# Shaping a Minibinder for a PIN-like Protein: A Worked Example

The target was a DUF5615 family PIN-like protein from Streptomyces, and the sequence shown may be one domain of it. The binder was a helical minibinder. Structures and binding changes alike came from a prediction model; nothing was measured in the lab.

Target sequence: MKPLTPGFMLTRNPMPRHHYPHKIALDENMPRCRKFPALNEAFDVVHVRDDWGLGGSGDQLIYEAAVKAGRVLITYDRTGYIHLVGTLSDAGVVRVSDLTPLPQLDAELTSFFKGRTPTSLRLQYVRLDENRRVSD

Starting design: MSKEEKAIEEMIKLLKELMKSLKKGEYDPKIAKKLLAAAKESGARENPEGVMIVIIAAKKPKNRKQAYRIANRLKRELKRELKRLKREREEEED

Backbone model:
Amino acid sequence: MKPLTPGFMLTRNPMPRHHYPHKIALDENMPRCRKFPALNEAFDVVHVRDDWGLGGSGDQLIYEAAVKAGRVLITYDRTGYIHLVGTLSDAGVVRVSDLTPLPQLDAELTSFFKGRTPTSLRLQYVRLDENRRVSD
Amino acid sequence: MSKEEKAIEEMIKLLKELMKSLKKGEYDPKIAKKLLAAAKESGARENPEGVMIVIIAAKKPKNRKQAYRIANRLKRELKRELKRLKREREEEED
């Protein structure tokens, strides 16, 4: 059998990813992107404070920015985004615990996003810290 | 000078103009429209996103101090990007 891949893969067409590319925004209270090496390598990740200068902004402005950028928002904030999700055509919000050690959180987030499409997260408020279903 | 470098120079100029308006507590949508158009021509996909963040903040009077700060940060980043691109172009002209 002839090898079909090496020359084709070197023709300036990058390999297709095995999962959908997510665009992700870390809320202002999250650690910096560099604290999430697996997530940041697998996906397009920005931090709203470090990359957008939105530190000290209210949840409404951060939510609107994430919506406009087409980015799912990851947050430690327990209540600030639950009433905003679905008010615009958002890419979803994922709530996580600030009690989860960062290496574990990085792995959990990476696995979570690898396991689903960006479309499946639109308009969803996901409580990853409560170990619940994504939908509803 | 490349098309991308010209677009980045135009962005810097337009950000300075927008920042003058924001300092007065004002928002000029004509400047913002030109800025977004220049960002799309700059060749870096991050530049339209950065401009949209400035615009979202600038549209609301309560956020115009922050919009000024965001715009200034973007301007500084663009100046660094422009310097890098000019250096790379000069090295490739040998």

In its modelled pose, the starting design met the target mainly through its third and fourth helices. On helix 3, Glu49 formed salt bridges with the target's Lys23 and Arg71 and also lay against the target's Trp52 and Ala69. Further along, Ile53 sat among the target's Trp52, Leu54 and Ala65, while Met52 and Ile56 reached the target's Lys68, and Ile56 also met its Glu64. In the loop that follows, Lys60 paired with the target's Glu64. On helix 4, Gln66 hydrogen-bonded to the target's Ser57 and to the backbone of its Gly53, Ile70 rested on its Leu54, and Arg73 hydrogen-bonded to the backbone of its Arg49 and Asp50.

Each candidate below changed one or two residues of the baseline, meaning the best design so far.

## 1. Glu49Ile and Lys60Glu

This candidate combined two swaps, Glu49Ile on helix 3 and Lys60Glu in the loop after it. Together they were expected to reduce affinity greatly, so the baseline stayed. Glu49 had paired with the target's Lys23 and Arg71, and Lys60 with its Glu64. The variant had no reliable modelled pose, so its new contacts could not be read. Both swaps gave up a favorable charge pairing, which probably hurt, but the pair does not show how much each one cost.

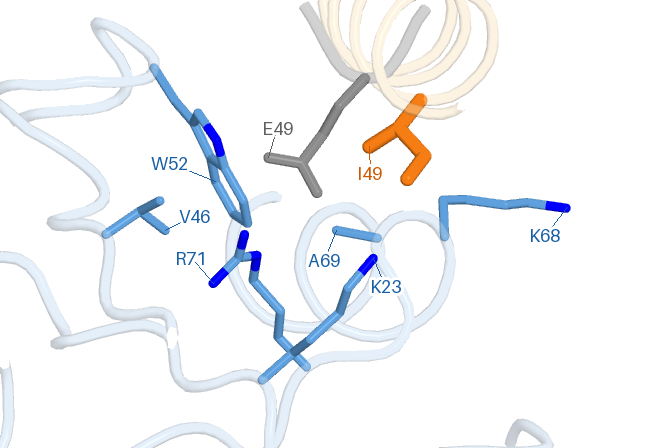
Close-up of Glu49Ile, with the old side chain gray, the new one orange, and target residues including Lys23, Trp52 and Arg71 blue. Throughout, dashed lines are the polar contacts of just the one model drawn; a bond that most other predictions lack is treated as absent in the text.

## 2. Asn47Phe

The second candidate made the swap Asn47Phe on helix 3. The predicted effect was neutral, and the baseline was kept. Neither the polar Asn47 nor the larger, aromatic Phe47 held a steady contact with the target. With nothing gained or lost there, the flat result is unsurprising.

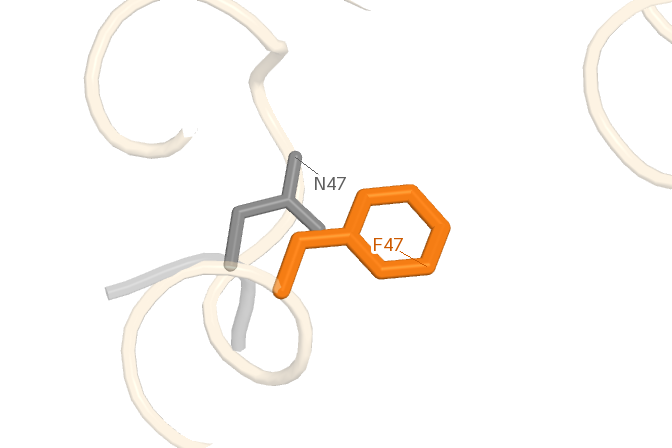
Close-up of Asn47Phe, with no target residue close enough to be drawn.

## 3. Ala57Glu

Here the swap was Ala57Glu, near the end of helix 3. It was predicted to bind much worse, and the baseline did not change. Ala57 had only a light contact with the target's Leu61. With Glu57 the model could not settle on a dependable pose. A likely reason is that a larger, charged side chain is a poor partner for nonpolar Leu61.

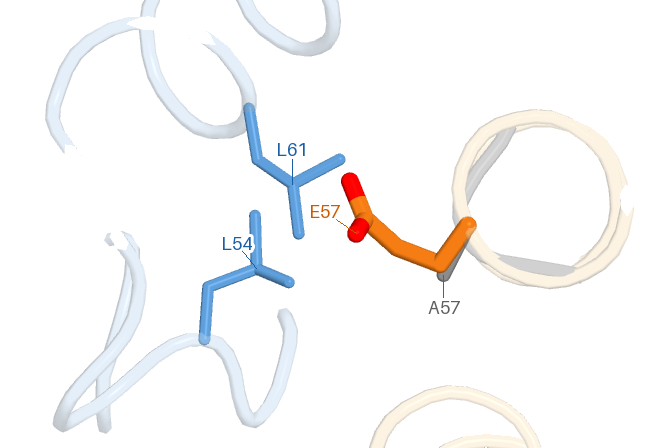
Close-up of Ala57Glu, the variant laid onto the baseline's pose, with the target's Leu54 and Leu61.

## 4. Arg69His

This candidate carried the swap Arg69His on helix 4. It was predicted to diminish binding, and the baseline remained in place. Arg69 had no steady contact with the target at this stage, and the pose with His69 was too uncertain to interpret. The contacts therefore do not explain the loss.

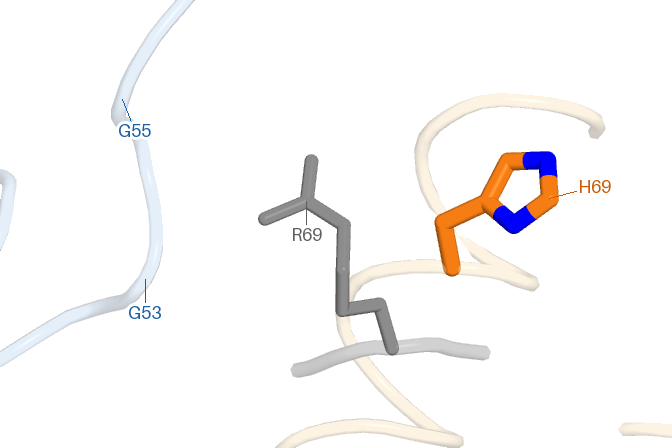
Close-up of Arg69His, with the target's Gly53 and Gly55.

## 5. Ile56Asp

The swap was Ile56Asp, on the stretch of helix 3 that faced the target's Glu64 and Lys68. Affinity was expected to fall sharply, and the baseline was retained. Ile56 had lain against both of those target residues, whereas Asp56 left no pose that could be trusted. The swap removed a nonpolar side chain and put a negative charge near the target's Glu64, where repulsion is a plausible cause.

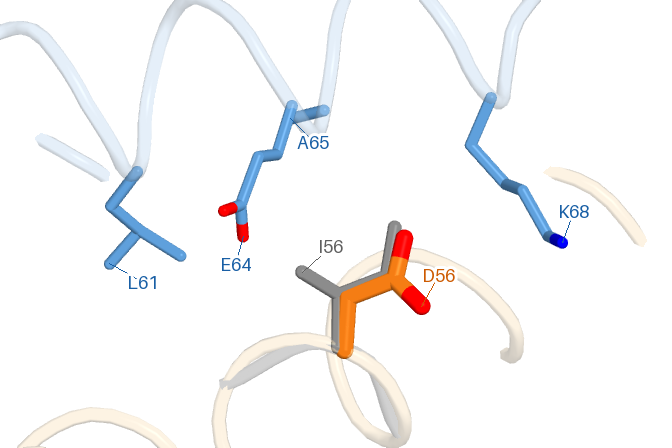
Close-up of Ile56Asp, the variant laid onto the baseline's pose, with target residues including Leu61, Glu64 and Lys68.

## 6. Leu18Phe and Gln66Ile

Two swaps were made together, Leu18Phe on helix 1 and Gln66Ile on helix 4. The pair was predicted to boost binding greatly, and both swaps were carried into a new baseline. Residue 18 had no steady target contact before or after. At position 66, the hydrogen bonds from Gln to the target's Ser57 and Gly53 backbone gave way to contacts between Ile and the target's Ser57 and Leu61. The binder's Arg69 also gained a hydrogen bond to the backbone of the target's Gly55. A nonpolar side chain probably suits Leu61 better, but the gain belongs to the pair, since neither swap was tested alone.

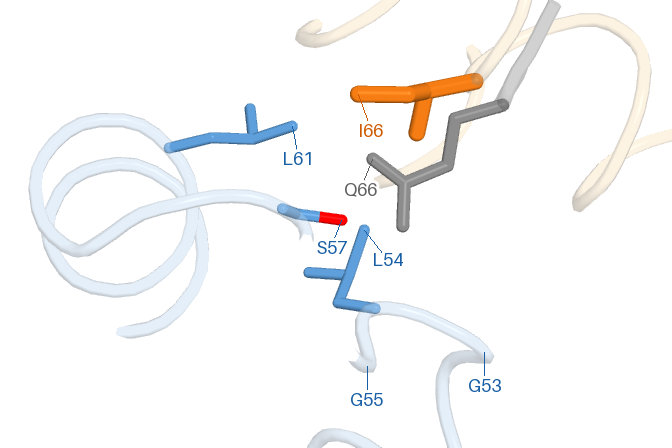
Close-up of Gln66Ile, with target residues including Gly53, Ser57 and Leu61.

## 7. Ile53Val

This candidate tested Ile53Val, in the middle of helix 3. No real change in affinity was expected, and Ile53 stayed in the baseline. Ile53 had touched the target's Trp52, Leu54 and Ala65; the shorter Val53 kept the first two and lost Ala65. Elsewhere, the binder's Ile56 picked up a contact with the target's Glu64. Val is still nonpolar, which may be why so little changed.

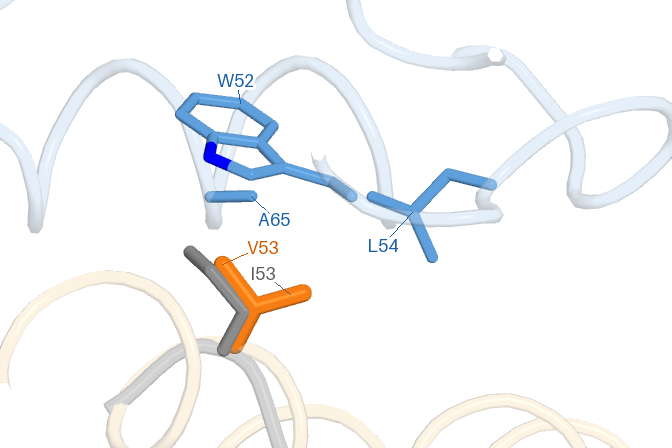
Close-up of Ile53Val, with the target's Trp52, Leu54 and Ala65.

## 8. Arg69Met

The swap was Arg69Met on helix 4. It was predicted to bind worse than the baseline, which therefore kept its arginine. In this baseline Arg69 hydrogen-bonded to the backbone of the target's Gly53 and Gly55. Met69 had no steady target contact, and the binder's Arg73 lost its contact with Gly53 as well. The side chain of Met cannot replace those hydrogen bonds, a probable source of the loss.

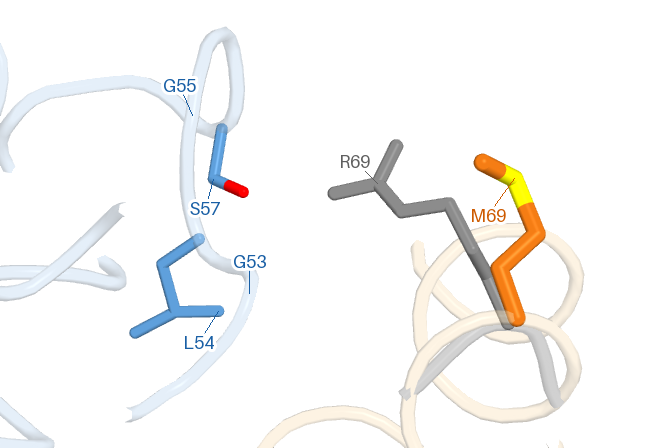
Close-up of Arg69Met, with target residues including Gly53, Gly55 and Ser57.

## 9. Arg73Val

Arg73Val was the next swap, further along helix 4. The predicted effect was strongly negative, leaving the baseline as it was. Arg73 had hydrogen-bonded to the backbone of the target's Asp50 and rested against its Gly53. Val73 produced no pose firm enough to show what replaced those contacts. Val has neither the positive charge nor the hydrogen-bonding groups of Arg, which likely matters beside Asp50.

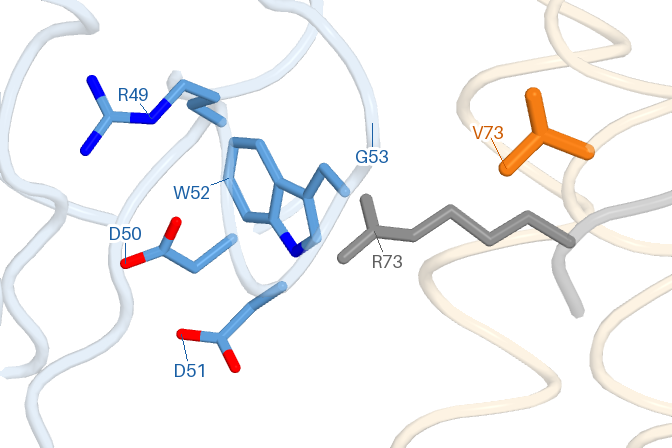
Close-up of Arg73Val, with target residues including Arg49, Asp50 and Gly53.

## 10. Ile53Leu

Position 53 was revisited with the swap Ile53Leu. This candidate was predicted to bind far worse, so Ile53 remained. The baseline residue touched the target's Trp52, Leu54 and Ala65, but the model offered no convincing pose for Leu53. Leu matches Ile in size and polarity, so neither explains the drop. Shape may: Ile and Val branch next to the backbone, and Leu branches one carbon further out.

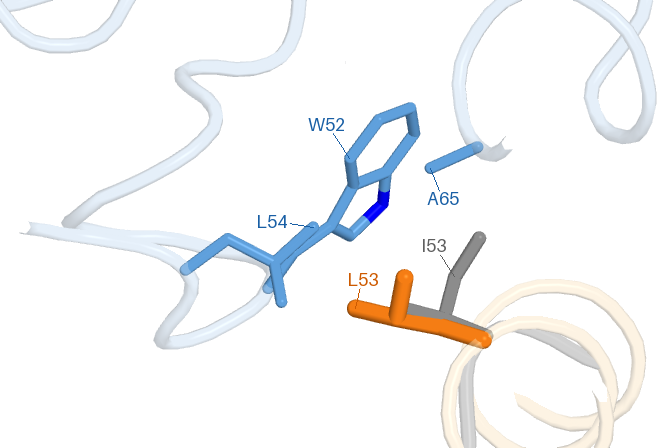
Close-up of Ile53Leu, the variant laid onto the baseline's pose, with the target's Trp52, Leu54 and Ala65.

## 11. Gly50Met

The swap here was Gly50Met on helix 3. It was expected to enhance affinity, and Met50 joined the baseline. Gly50, with no side chain to offer, had made no steady contact with the target. Met50 lay against the target's Trp52, although the binder's Arg73 lost its contact with the target's Gly53. A nonpolar side chain meeting a large aromatic ring is a reasonable explanation for the gain.

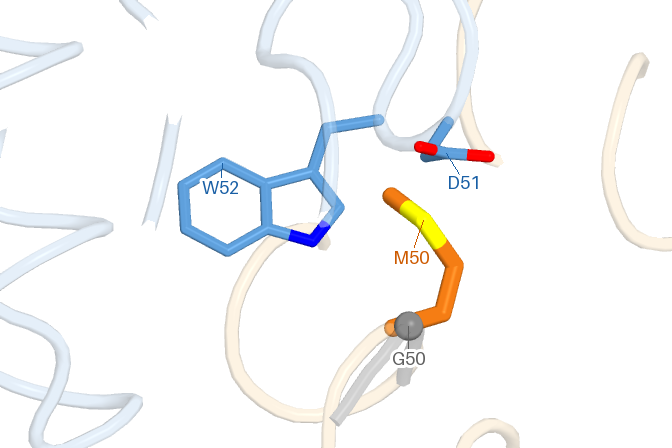
Close-up of Gly50Met, with the target's Asp51 and Trp52.

## 12. Arg73Trp

This candidate made the swap Arg73Trp on helix 4. Binding was predicted to diminish severely, and the baseline kept Arg73. That arginine had hydrogen-bonded to the backbone of the target's Arg49 and Asp50. Trp73 made only slight contact with the target's Asp50 and Asp51. Its bulky aromatic side chain has no positive charge to offer two acidic residues, which probably counted against it.

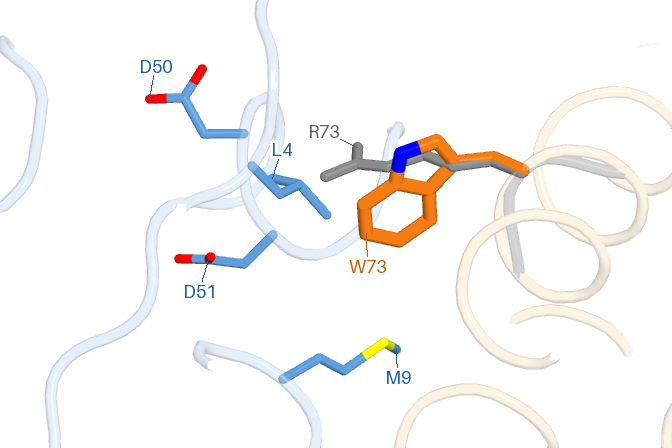
Close-up of Arg73Trp, the baseline binder laid onto the variant's pose, with target residues including Met9, Asp50 and Asp51.

## 13. Ile53Val

Ile53Val was tried again, this time with Met50 in place. The predicted effect was once more close to nil, and the baseline kept Ile53. Val53 held all three of the target contacts made by Ile53, with Trp52, Leu54 and Ala65. The pose shifted, however. The binder's Ile56 gained the target's Glu64, while Ile70 lost Leu54 and Arg73 lost its hydrogen bond to the backbone of Arg49. These gains and losses may have roughly cancelled.

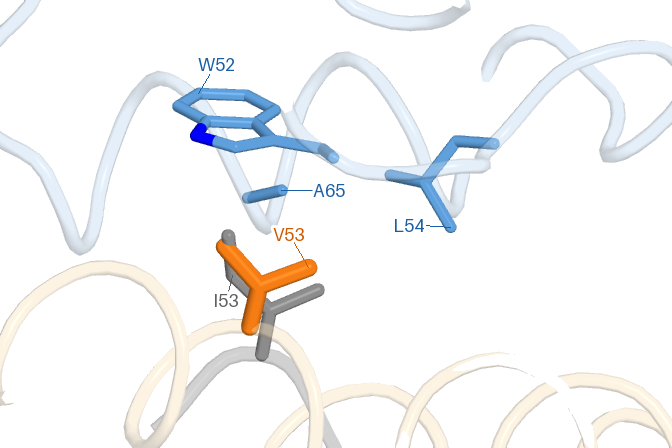
Close-up of Ile53Val, with the target's Trp52, Leu54 and Ala65.

## 14. Arg45Pro

The swap Arg45Pro fell on helix 3. Affinity was expected to hold about level, and the baseline stayed with Arg45. That residue had formed a salt bridge with the target's Asp44, whereas Pro45 made no steady contact. The salt bridge seems to have contributed little overall, perhaps because the target's positively charged Lys23 is also in this area.

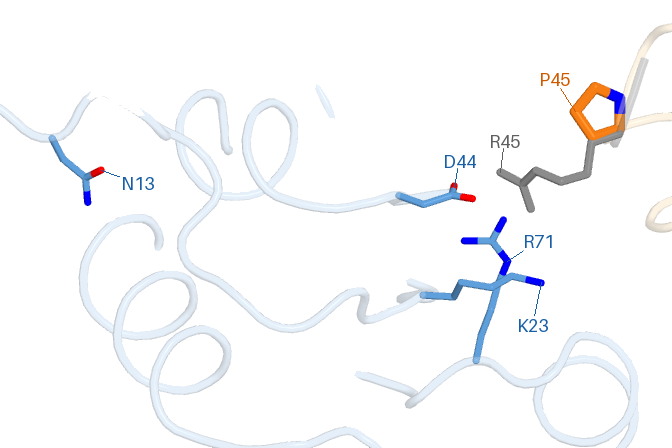
Close-up of Arg45Pro, with target residues including Lys23, Asp44 and Arg71.

## 15. Ile56Val

This candidate carried Ile56Val on helix 3. It was predicted to bind better, and Val56 entered the baseline. Ile56 had been touching the target's Lys68; Val56 touched both Lys68 and Glu64. The binder's Arg73 lost its hydrogen bond to the backbone of the target's Arg49. The smaller nonpolar side chain perhaps fits better between the two charged residues.

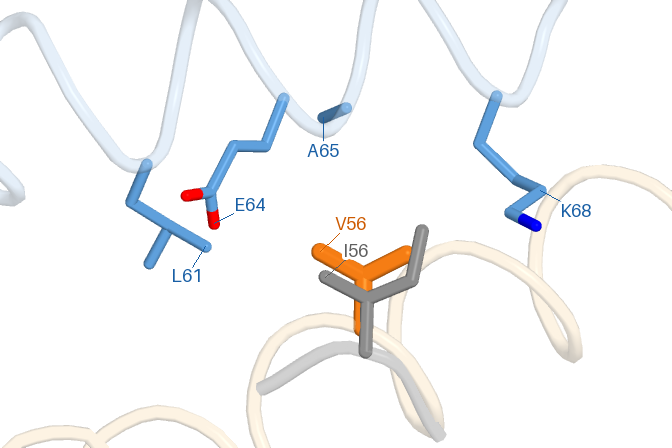
Close-up of Ile56Val, with target residues including Leu61, Glu64 and Lys68.

## 16. Glu4Met and Val56Ile

Two swaps were paired, Glu4Met on helix 1 and Val56Ile, which restored the earlier residue on helix 3. The pair was predicted to bind worse, and neither swap was kept. Position 4 had no steady target contact with either residue. At position 56, Ile kept the target's Lys68 but lost Glu64. That mirrors the previous candidate, so Val56Ile probably accounts for at least part of the drop, though a share from Glu4Met cannot be excluded.

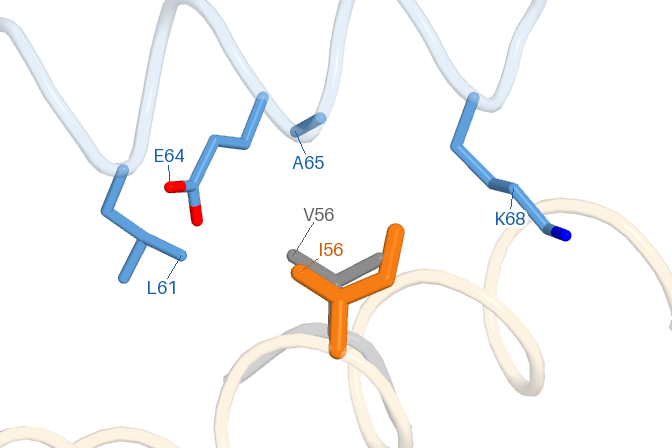
Close-up of Val56Ile, with target residues including Leu61, Glu64 and Lys68.

## 17. Glu49Lys

The swap was Glu49Lys on helix 3. It was expected to reduce affinity by a wide margin, and Glu49 stayed in the baseline. Glu49 had formed a salt bridge with the target's Arg71, hydrogen-bonded to its Trp52, and touched its Ala69. No dependable pose emerged with Lys49. Reversing the charge beside the target's Arg71 and Lys23 would be expected to turn attraction into repulsion.

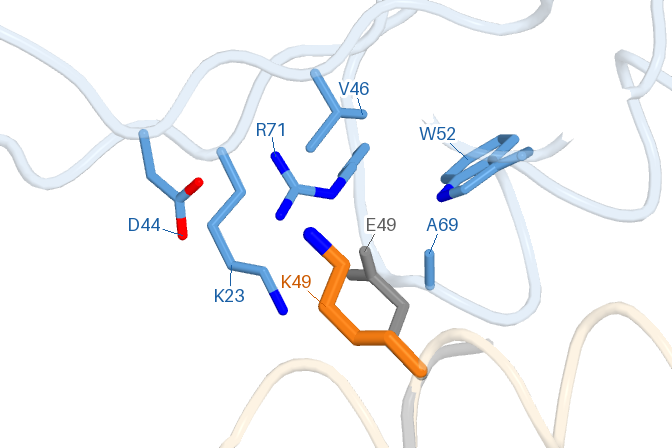
Close-up of Glu49Lys, the variant laid onto the baseline's pose, with target residues including Lys23, Trp52 and Arg71.

## 18. Arg45Asp

This candidate made the swap Arg45Asp on helix 3. The predicted effect was negative, and the baseline kept its arginine. Arg45 had paired with the target's Asp44 while lying close to the like-charged Lys23. Asp45 held no steady contact. Since the neutral Pro45 had cost nothing noticeable, the added negative charge near Asp44 is a more likely culprit than the lost salt bridge.

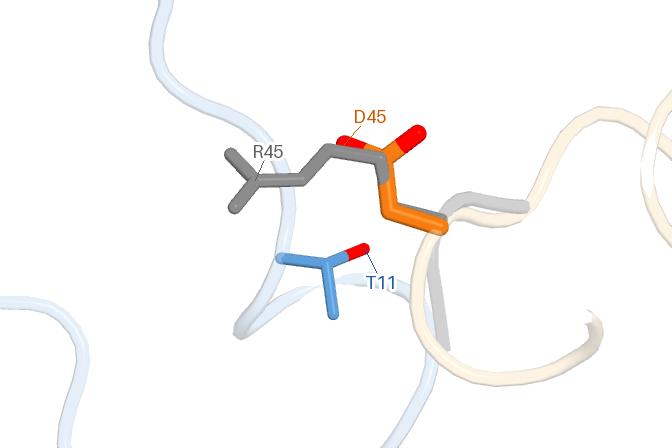
Close-up of Arg45Asp, the baseline binder laid onto the variant's pose, with the target's Thr11.

## The Best Design

The best design combined Leu18Phe, Gln66Ile, Gly50Met and Ile56Val, and was predicted to bind far better than the starting design.

Final design: MSKEEKAIEEMIKLLKEFMKSLKKGEYDPKIAKKLLAAAKESGARENPEMVMIVIVAAKKPKNRKIAYRIANRLKRELKRELKRLKREREEEED

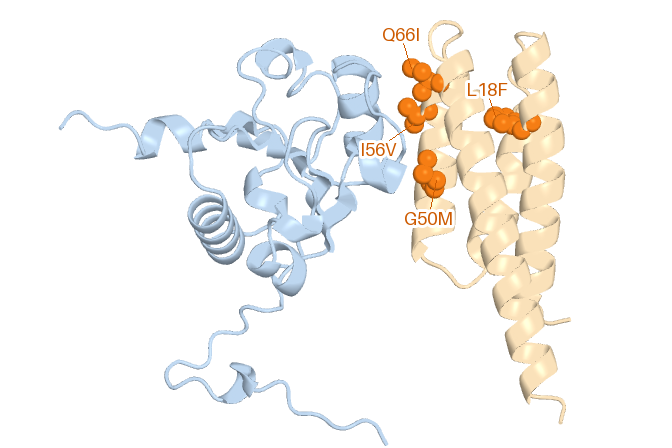
The whole final complex, with the target pale blue, the binder pale orange, and the side chains that differ from the start shown as orange spheres.

## What This Target Wants from a Binder

The predictions favor a nonpolar strip on helix 3, flanked by well-placed charges. Position 53 called for Ile or Val against the target's Trp52 and Leu54; Leu was predicted to be much poorer. Position 56 favored Val over Ile beside the target's Glu64 and Lys68, and Asp there was strongly disfavored. Met50 was preferred to Gly, apparently through its contact with Trp52. Position 57, close to the target's Leu61, did well with small Ala and badly with Glu.

Charge mattered most at position 49, where the negative Glu faced the target's Lys23 and Arg71. Lys was heavily penalized there, and Ile fared badly too, though only in company with Lys60Glu. Lys60 matched the target's Glu64, but its value was never tested alone. Position 45 tolerated the loss of its positive charge to Pro, but not a change to Asp.

On helix 4, the predictions favored arginines that reach the target's backbone. At position 73, near Asp50, both Val and Trp were predicted to be far worse. At position 69, near Gly53 and Gly55, His and Met were both disfavored, although the His result came before those contacts had appeared. Ile66 looked well suited to Ser57 and Leu61, but its gain arrived together with Leu18Phe and cannot be assigned to it alone.

In short, the predictions favor compact nonpolar side chains around Trp52, Leu54 and Leu61, a negative charge facing Lys23 and Arg71, and arginines along the backbone from Asp50 to Gly55. They warn against acidic side chains near Asp44, Leu61 and Glu64, and against replacing the helix 4 arginines.